Scientist: The surface this nanobody covers on alkylmercury lyase is mostly one helix, with a loop and a strand nearby. Residues are numbered sequentially along each chain, not by an antibody scheme.

The target is: MSGRSRRQVDELSQLGRIRLDDRRRVTGSGGLSVGPDRHQIELDGRKFWTWCAYDVVGIFGALRASGEARSASPFSGTALEVHFRDGRPLAPQLVLFRPDEADLACCSSVYDDWCPNSNFFESEDAAWIWSRGRGLQGRVLTLDEAAKLATREWGQLTGGLRI

The starting binder is: QVQLQESGGGLVQPGGSLRLSCAASGDISSFTFVGWYRQAPGHQRELVAVKTSSGKTYYTESVKGRFTISRDNARKMVYLQMNSLKPEDTAVYYCNADEPGSGSYGDGGEIYWGQGTQVTVSS

A model of the two together, with the target as the first chain:
Amino acid sequence: MSGRSRRQVDELSQLGRIRLDDRRRVTGSGGLSVGPDRHQIELDGRKFWTWCAYDVVGIFGALRASGEARSASPFSGTALEVHFRDGRPLAPQLVLFRPDEADLACCSSVYDDWCPNSNFFESEDAAWIWSRGRGLQGRVLTLDEAAKLATREWGQLTGGLRI
Amino acid sequence: QVQLQESGGGLVQPGGSLRLSCAASGDISSFTFVGWYRQAPGHQRELVAVKTSSGKTYYTESVKGRFTISRDNARKMVYLQMNSLKPEDTAVYYCNADEPGSGSYGDGGEIYWGQGTQVTVSS
């Protein structure tokens, strides 16, 4: 592990910035997971998973990838499928809830405390009713709006790296 | 600032009916939705019913066909008619009104909650 100590890995895991398996190997980072997690994506015929819905749109946008994602609405349990073409989501009726960063500031783990609250929904009503019932503050975005914001954030993380 | 006050709770026998009322201190006609949530001891607060500004209604599955949400914008009132009450409907019921910001860019607005009214369904 070039450039990182065992203590730094433990601190990142406790903050929810990385995920570890039983042997303390990294299995997820930056919202992308190589093992099963909350949201499934398919890229180039391979399955990956993401921690939250916001990561789905950010990953496809940053890679300008085509493929699909599968998730479920926490409001209704409805299975949701999002197709992507060249980084753009093709689901005009679906929305995404993005929790405020104030919720993140009050929480110790992005993975455990923020990510479960960033979800796809079948409608704007579903997103607002669900988030407000849980006492969450945030934004309800069309997938196009979410993709613009998330792609910029993911692009900044990958801006010096070739994907 | 808007304040919400619930009334109409009480003790009722199984199969009975109650009508909850929620009075708003200000105009809520432009709010994205108004609703009722409930919380039983040891449980998380759960959705009961919501009515949007466009008139759509949403109910949790366990109350569909038994409960009806309505509103009277002129009187600044929100109502929950509860029929065929069951012991599992026993909870504190909270009135809610949600004022999302401009909405079109996803901004959240103010959330208003009442203090709650107890509903007890017991023989």

What sits against that surface?

Colleague: The target's helix presents D125, W128, I129 and R132. The binder's F33, L47, V50 and Y58 gather around I129, while its CDR3 loop reaches R132 and V140. All structures and outcomes here are computed, and none is measured. Each variant is compared with its parent, the best design so far.

Scientist: What does T52E/S104N do? In the binder, T52 in CDR2 grazes the target's D125, and S104 in CDR3 grazes its E145.

Colleague: Predicted affinity falls sharply, with no reliable binding pose. Glutamate near D125 may bring like charges together, though S104N could also contribute.

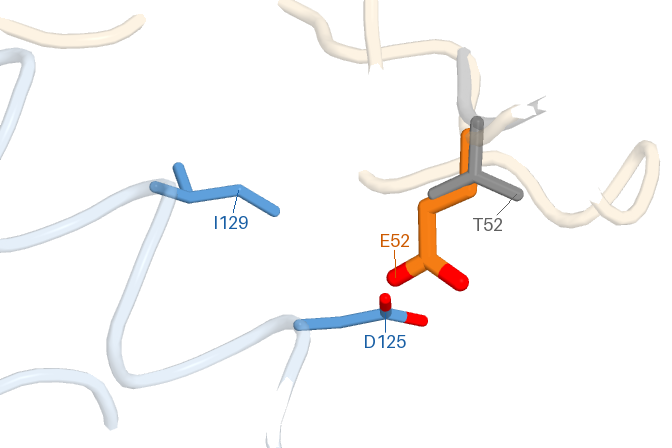
T52E near the target's D125 and I129, overlaid on the parent's pose, with the old side chain gray, the new one orange and target residues blue. Only one of the repeated predictions is pictured each time, with dashes for its possible hydrogen bonds; only those that persist from model to model count as bonds in the text.

Scientist: And S104I/G109M? Besides S104's light contact, G109 in CDR3 brushes the target's R132 and Q137.

Colleague: Predicted affinity holds about level, so the parent stays. I104 finds no lasting contact, and M109 lies against the target's W128. The pose shifts: the binder's F33 trades R132 for D125, its Y37 meets R132, and its Y105 meets R139. Gains and losses may cancel.

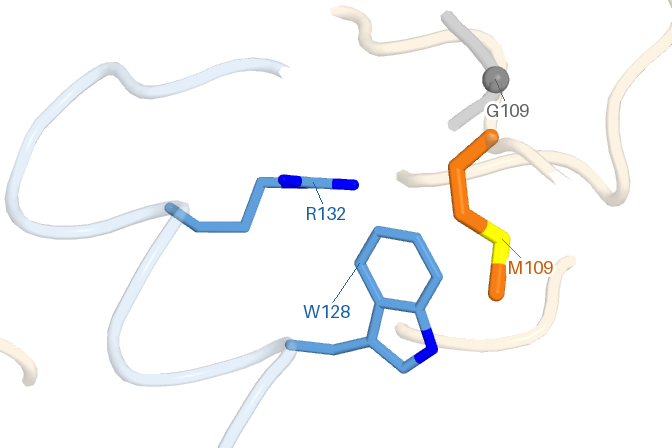
G109M with the target's W128 and R132.

Scientist: How about F33I/G103D/D107N? F33 in CDR1 rests on the target's W128, I129 and R132. In CDR3, G103 has no stable contact, and D107 skims the target's W128, G138 and R139.

Colleague: There is a large fall in predicted affinity, and the binder cannot be placed with confidence. Branched isoleucine may not cover the helix as a flat ring does, but the CDR3 substitutions could also be responsible.

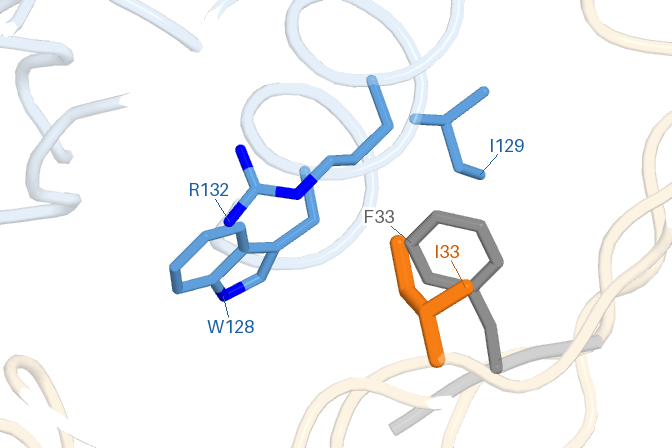
F33I with the target's W128, I129 and R132.

Scientist: Take Y58N/D98E/D107T. Y58 in CDR2 lies against the target's F75, D125 and I129 and hydrogen-bonds to D125. D98 in CDR3 forms a salt bridge with R132, and D107 has only those glancing contacts.

Colleague: Predicted affinity falls steeply, and no convincing pose emerges. Asparagine lacks the ring's broad surface, and glutamate keeps the charge but changes its reach. Either could matter, as could D107T.

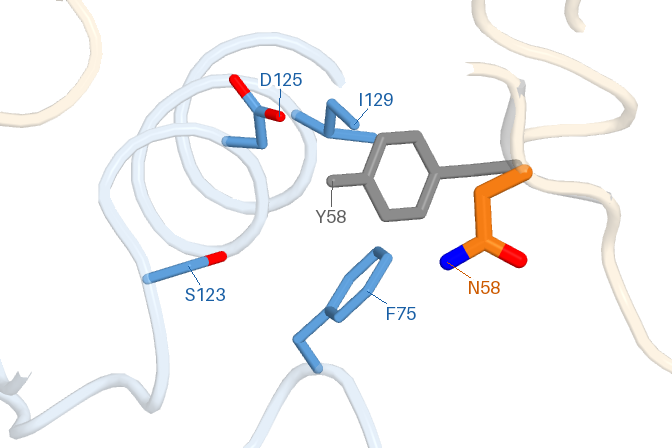
Y58N overlaid on the parent's pose, with the target's F75, S123, D125 and I129.

Scientist: What about F33H/G103H/I111T? F33 covers the helix, G103 has no regular partner, and I111 in CDR3 leans on the target's R132.

Colleague: Predicted affinity rises, making this the parent. H33 stays against the target's W128 and hydrogen-bonds to D125, while giving up I129 and R132. T111 still meets R132, and H103 has no settled contact. A ring that can also donate a hydrogen bond plausibly suits this spot, though no substitution is isolated.

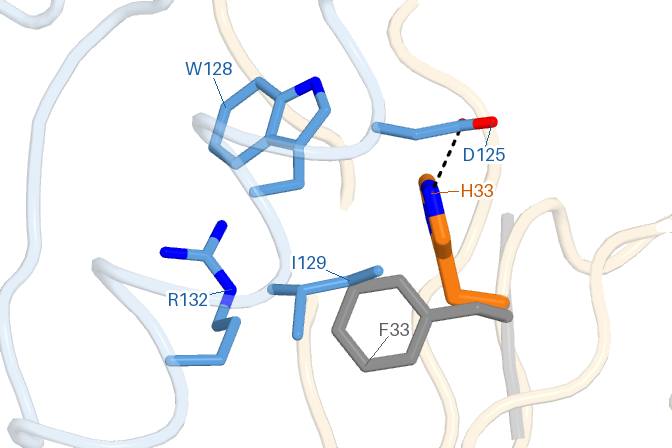
F33H with the target's D125, W128, I129 and R132.

Scientist: From there, H33V/T52N? H33 has that bond to D125 and the contact with W128, while T52 just reaches D125.

Colleague: Predicted affinity falls a long way, leaving no dependable pose. Valine offers neither a ring nor a side-chain hydrogen bond, which echoes F33I, although T52N clouds the comparison.

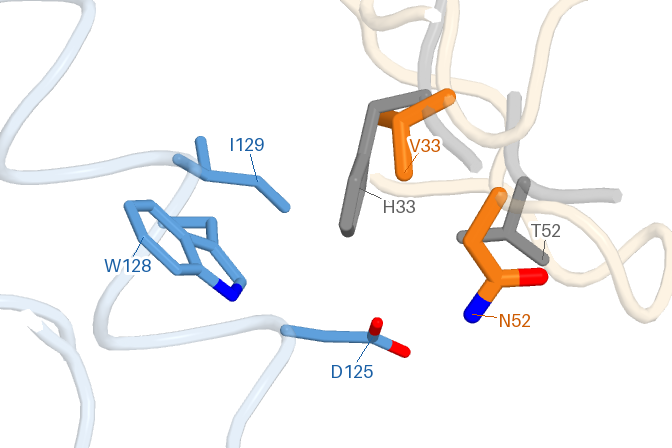
H33V/T52N overlaid on the parent's pose, with the target's D125, W128 and I129.

Scientist: And H33F/G108I? H33 again starts against D125 and W128, and G108 in CDR3 brushes the target's W128.

Colleague: Here predicted affinity falls. F33 covers W128, I129 and R132 but cannot hydrogen-bond to D125. The backbone of I108 bonds to R132, while the binder's G106 loses its backbone bond with the target's V140. Replacing a flexible glycine may reshape the loop unfavorably.

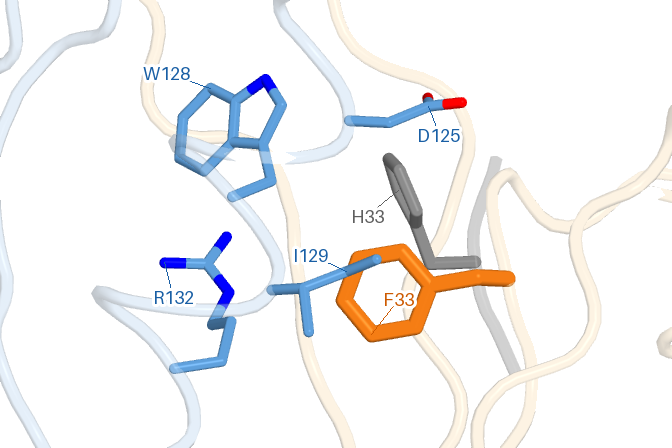
H33F with the target's D125, W128, I129 and R132.

Scientist: What happens with H33F/T111S? H33 has the same partners, and T111 rests against the target's R132.

Colleague: Predicted affinity rises, and this becomes the parent. F33 lies across D125, W128 and I129, S111 only grazes R132, and the binder's P100 settles onto W128. G106 again loses its bond with V140, so that loss need not be costly. The smaller serine may let CDR3 sit closer to W128, but the contacts do not establish that.

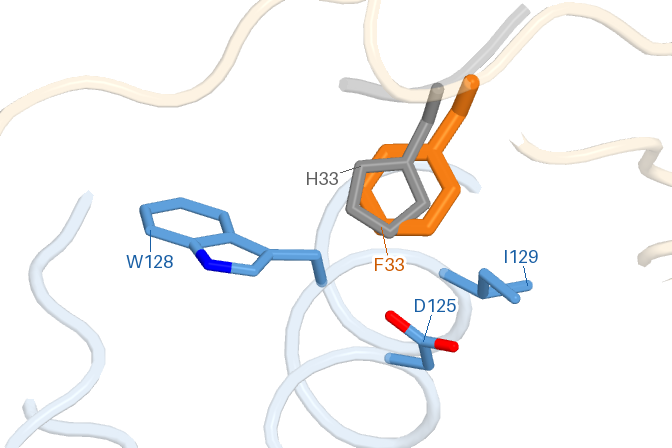
H33F with the target's D125, W128 and I129.

Scientist: Consider T52N/Y58Q. T52 is at the edge of the target's D125, while Y58 bonds to it and covers F75 and I129.

Colleague: The fall in predicted affinity is large, with no trustworthy pose. Glutamine can hydrogen-bond but probably cannot replace a ring against nonpolar F75 and I129. T52N remains a suspect too.

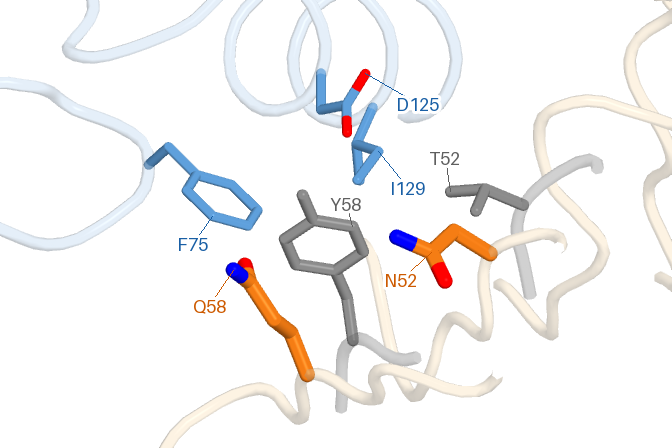
T52N/Y58Q with the target's F75, D125 and I129.

Scientist: And V50E/S104D? V50 in CDR2 touches the target's I129, and in this parent S104 has a backbone hydrogen bond with its R139.

Colleague: Predicted affinity falls heavily, and the placement becomes uncertain. Burying a charge against I129 is likely costly, and D104 may be repelled by the target's E145.

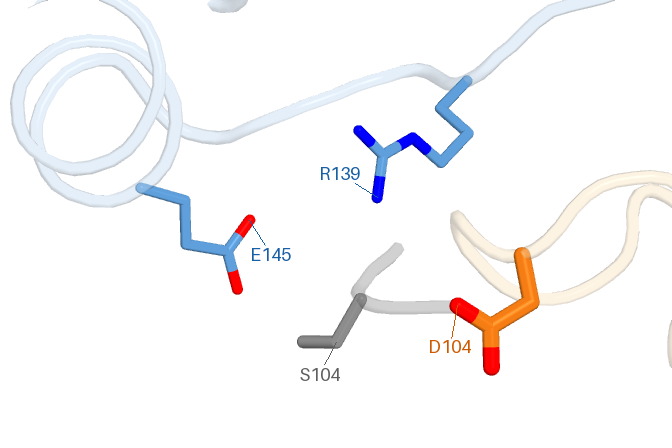
S104D overlaid on the parent's pose, with the target's R139 and E145.

Scientist: How does V50T/D98T/S104G fare? The old residues meet the target's I129, R132 and R139, respectively.

Colleague: Again predicted affinity falls sharply, without a credible pose. Threonine is shaped like valine but adds polarity beside I129, and at 98 it cannot form a salt bridge. Glycine may loosen the loop. Their effects cannot be separated.

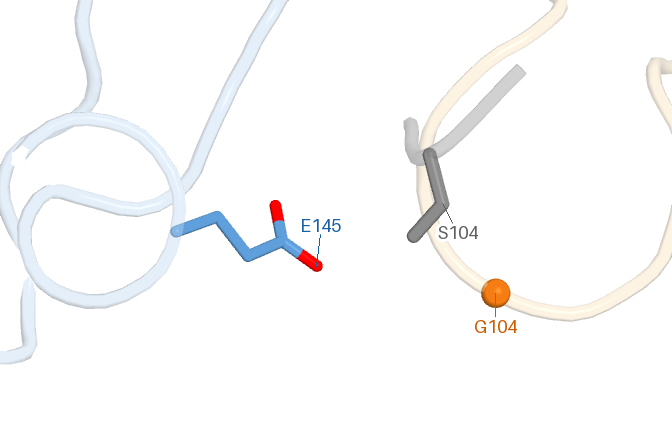
S104G overlaid on the parent's pose, with the target's E145.

Scientist: What of Y58F/H103K? Y58 has its ring contacts and its bond to D125. H103 now touches the target's E124 and V140 and hydrogen-bonds to E124.

Colleague: Predicted affinity is essentially unchanged, and the parent stays. F58 still covers F75, D125 and I129, and K103 forms a salt bridge with E124. The binder's framework residues Y37 and Q44 lose hydrogen bonds to the I129 backbone and R134, respectively. The ring at 58 seems to matter more than its hydroxyl, unless the new salt bridge masks a loss.

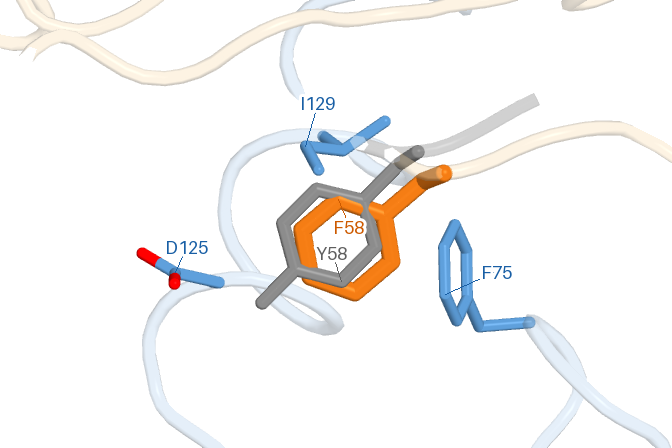
Y58F with the target's F75, D125 and I129.

Scientist: And Y58L/G101D? Y58 spans the target's F75, D125 and I129, and G101 in CDR3 skims its W128.

Colleague: Predicted affinity falls substantially. L58 only grazes F75 and I129, and D101 remains marginal at W128. Being hydrophobic appears insufficient at 58 without a ring's reach, though the added charge at 101 may contribute.

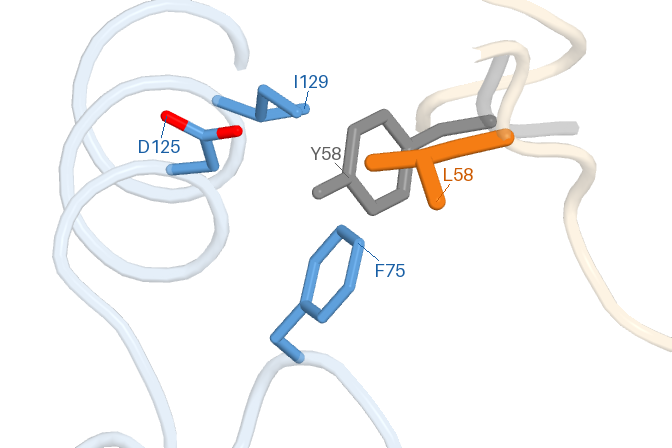
Y58L with the target's F75, D125 and I129.

Scientist: Take P100A/H103G/S111D, all in CDR3. P100 sits on the target's W128, H103 meets E124 and V140, and S111 brushes R132.

Colleague: This time predicted affinity falls. A100 still touches W128, but G103 and D111 have no persistent contacts. The binder's G109 gains a backbone bond with R132, while Y37 and Q44 lose their hydrogen bonds. Losing the histidine's contacts and the proline's rigidity may both count.

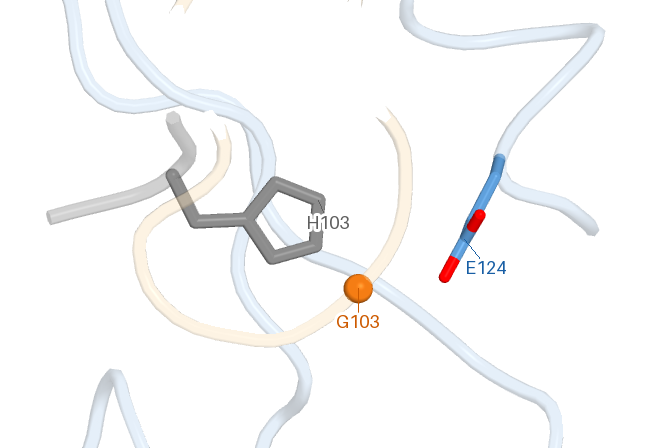
H103G with the target's E124, the parent overlaid on the variant's pose.

Scientist: What about D98W/P100I? D98 pairs with the target's R132, and P100 rests on its W128.

Colleague: Predicted affinity falls by a wide margin. W98 lies against I129 and R132, I100 keeps W128, and the binder's Y105 gains the target's L141. But the salt bridge is gone, as is Q44's bond to R134. Added bulk apparently does not replace the charge pair, though losing proline may also hurt.

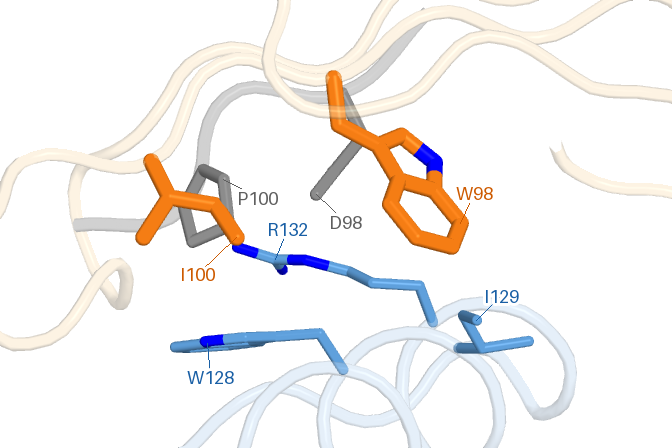
D98W/P100I with the target's W128, I129 and R132.

Scientist: And F33Y/E99S? F33 covers the target's D125, W128 and I129, while E99 in CDR3 has no consistent contact.

Colleague: Predicted affinity rises, and both substitutions are kept. Y33 retains those contacts and adds a hydrogen bond to D125, while S99 grazes R132. The Y37 and Q44 hydrogen bonds are lost here too, so they seem dispensable. Tyrosine plausibly combines phenylalanine's coverage with histidine's bonding, but removing the glutamate may help as well.

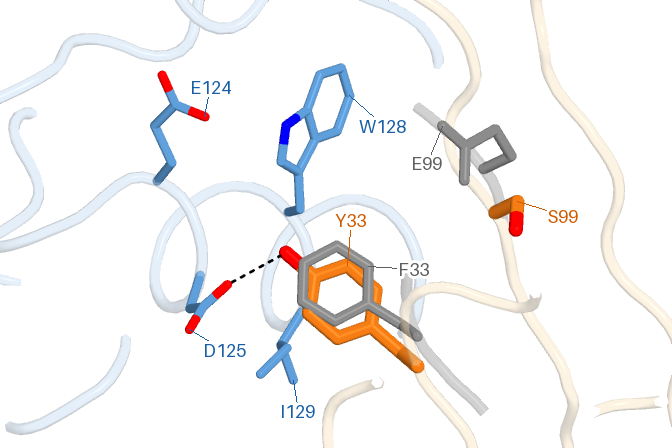
F33Y/E99S with the target's E124, D125, W128 and I129.

Scientist: Which design is best overall?

Colleague: That one, which differs from the start by F33Y/E99S/G103H/I111S. Its predicted affinity is much higher than the starting binder's, and its modelled interface is moderately confident.

Its sequence is: QVQLQESGGGLVQPGGSLRLSCAASGDISSFTYVGWYRQAPGHQRELVAVKTSSGKTYYTESVKGRFTISRDNARKMVYLQMNSLKPEDTAVYYCNADSPGSHSYGDGGESYWGQGTQVTVSS

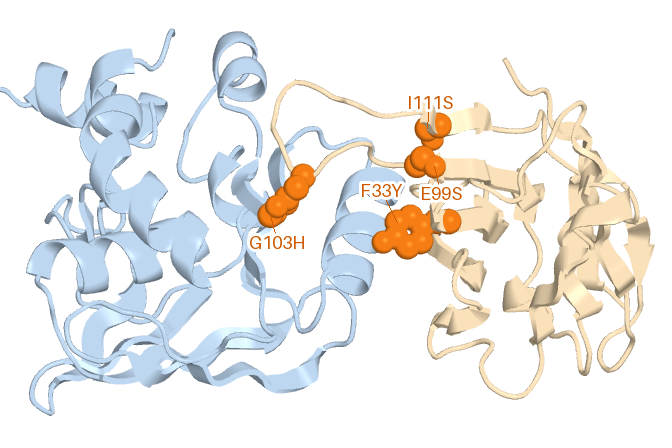
The whole final complex, with the target pale blue, the binder pale orange and side chains that differ from the start as orange spheres.

Scientist: So what does this target want from a binder?

Colleague: The predictions favor aromatic rings at binder positions 33 and 58, covering the target's I129 along with W128 and F75, respectively. Tyrosines there also hydrogen-bond to D125. The binder's nonpolar L47 and V50 complete the patch around I129, and its Y37 rests on G133. In CDR3, the favored arrangement has D98 paired with the target's R132, P100 against W128 and R132, H103 touching V140 and bonding to its backbone, and the backbone of G108 bonding to R132. Position 111 can be small.

Because the substitutions come in groups, the cautions are inferences. The predictions argue against non-aromatic residues at 33 or 58, polar ones at 50, replacing D98 or T52, and adding acidic side chains near the target's E124, D125 or E145.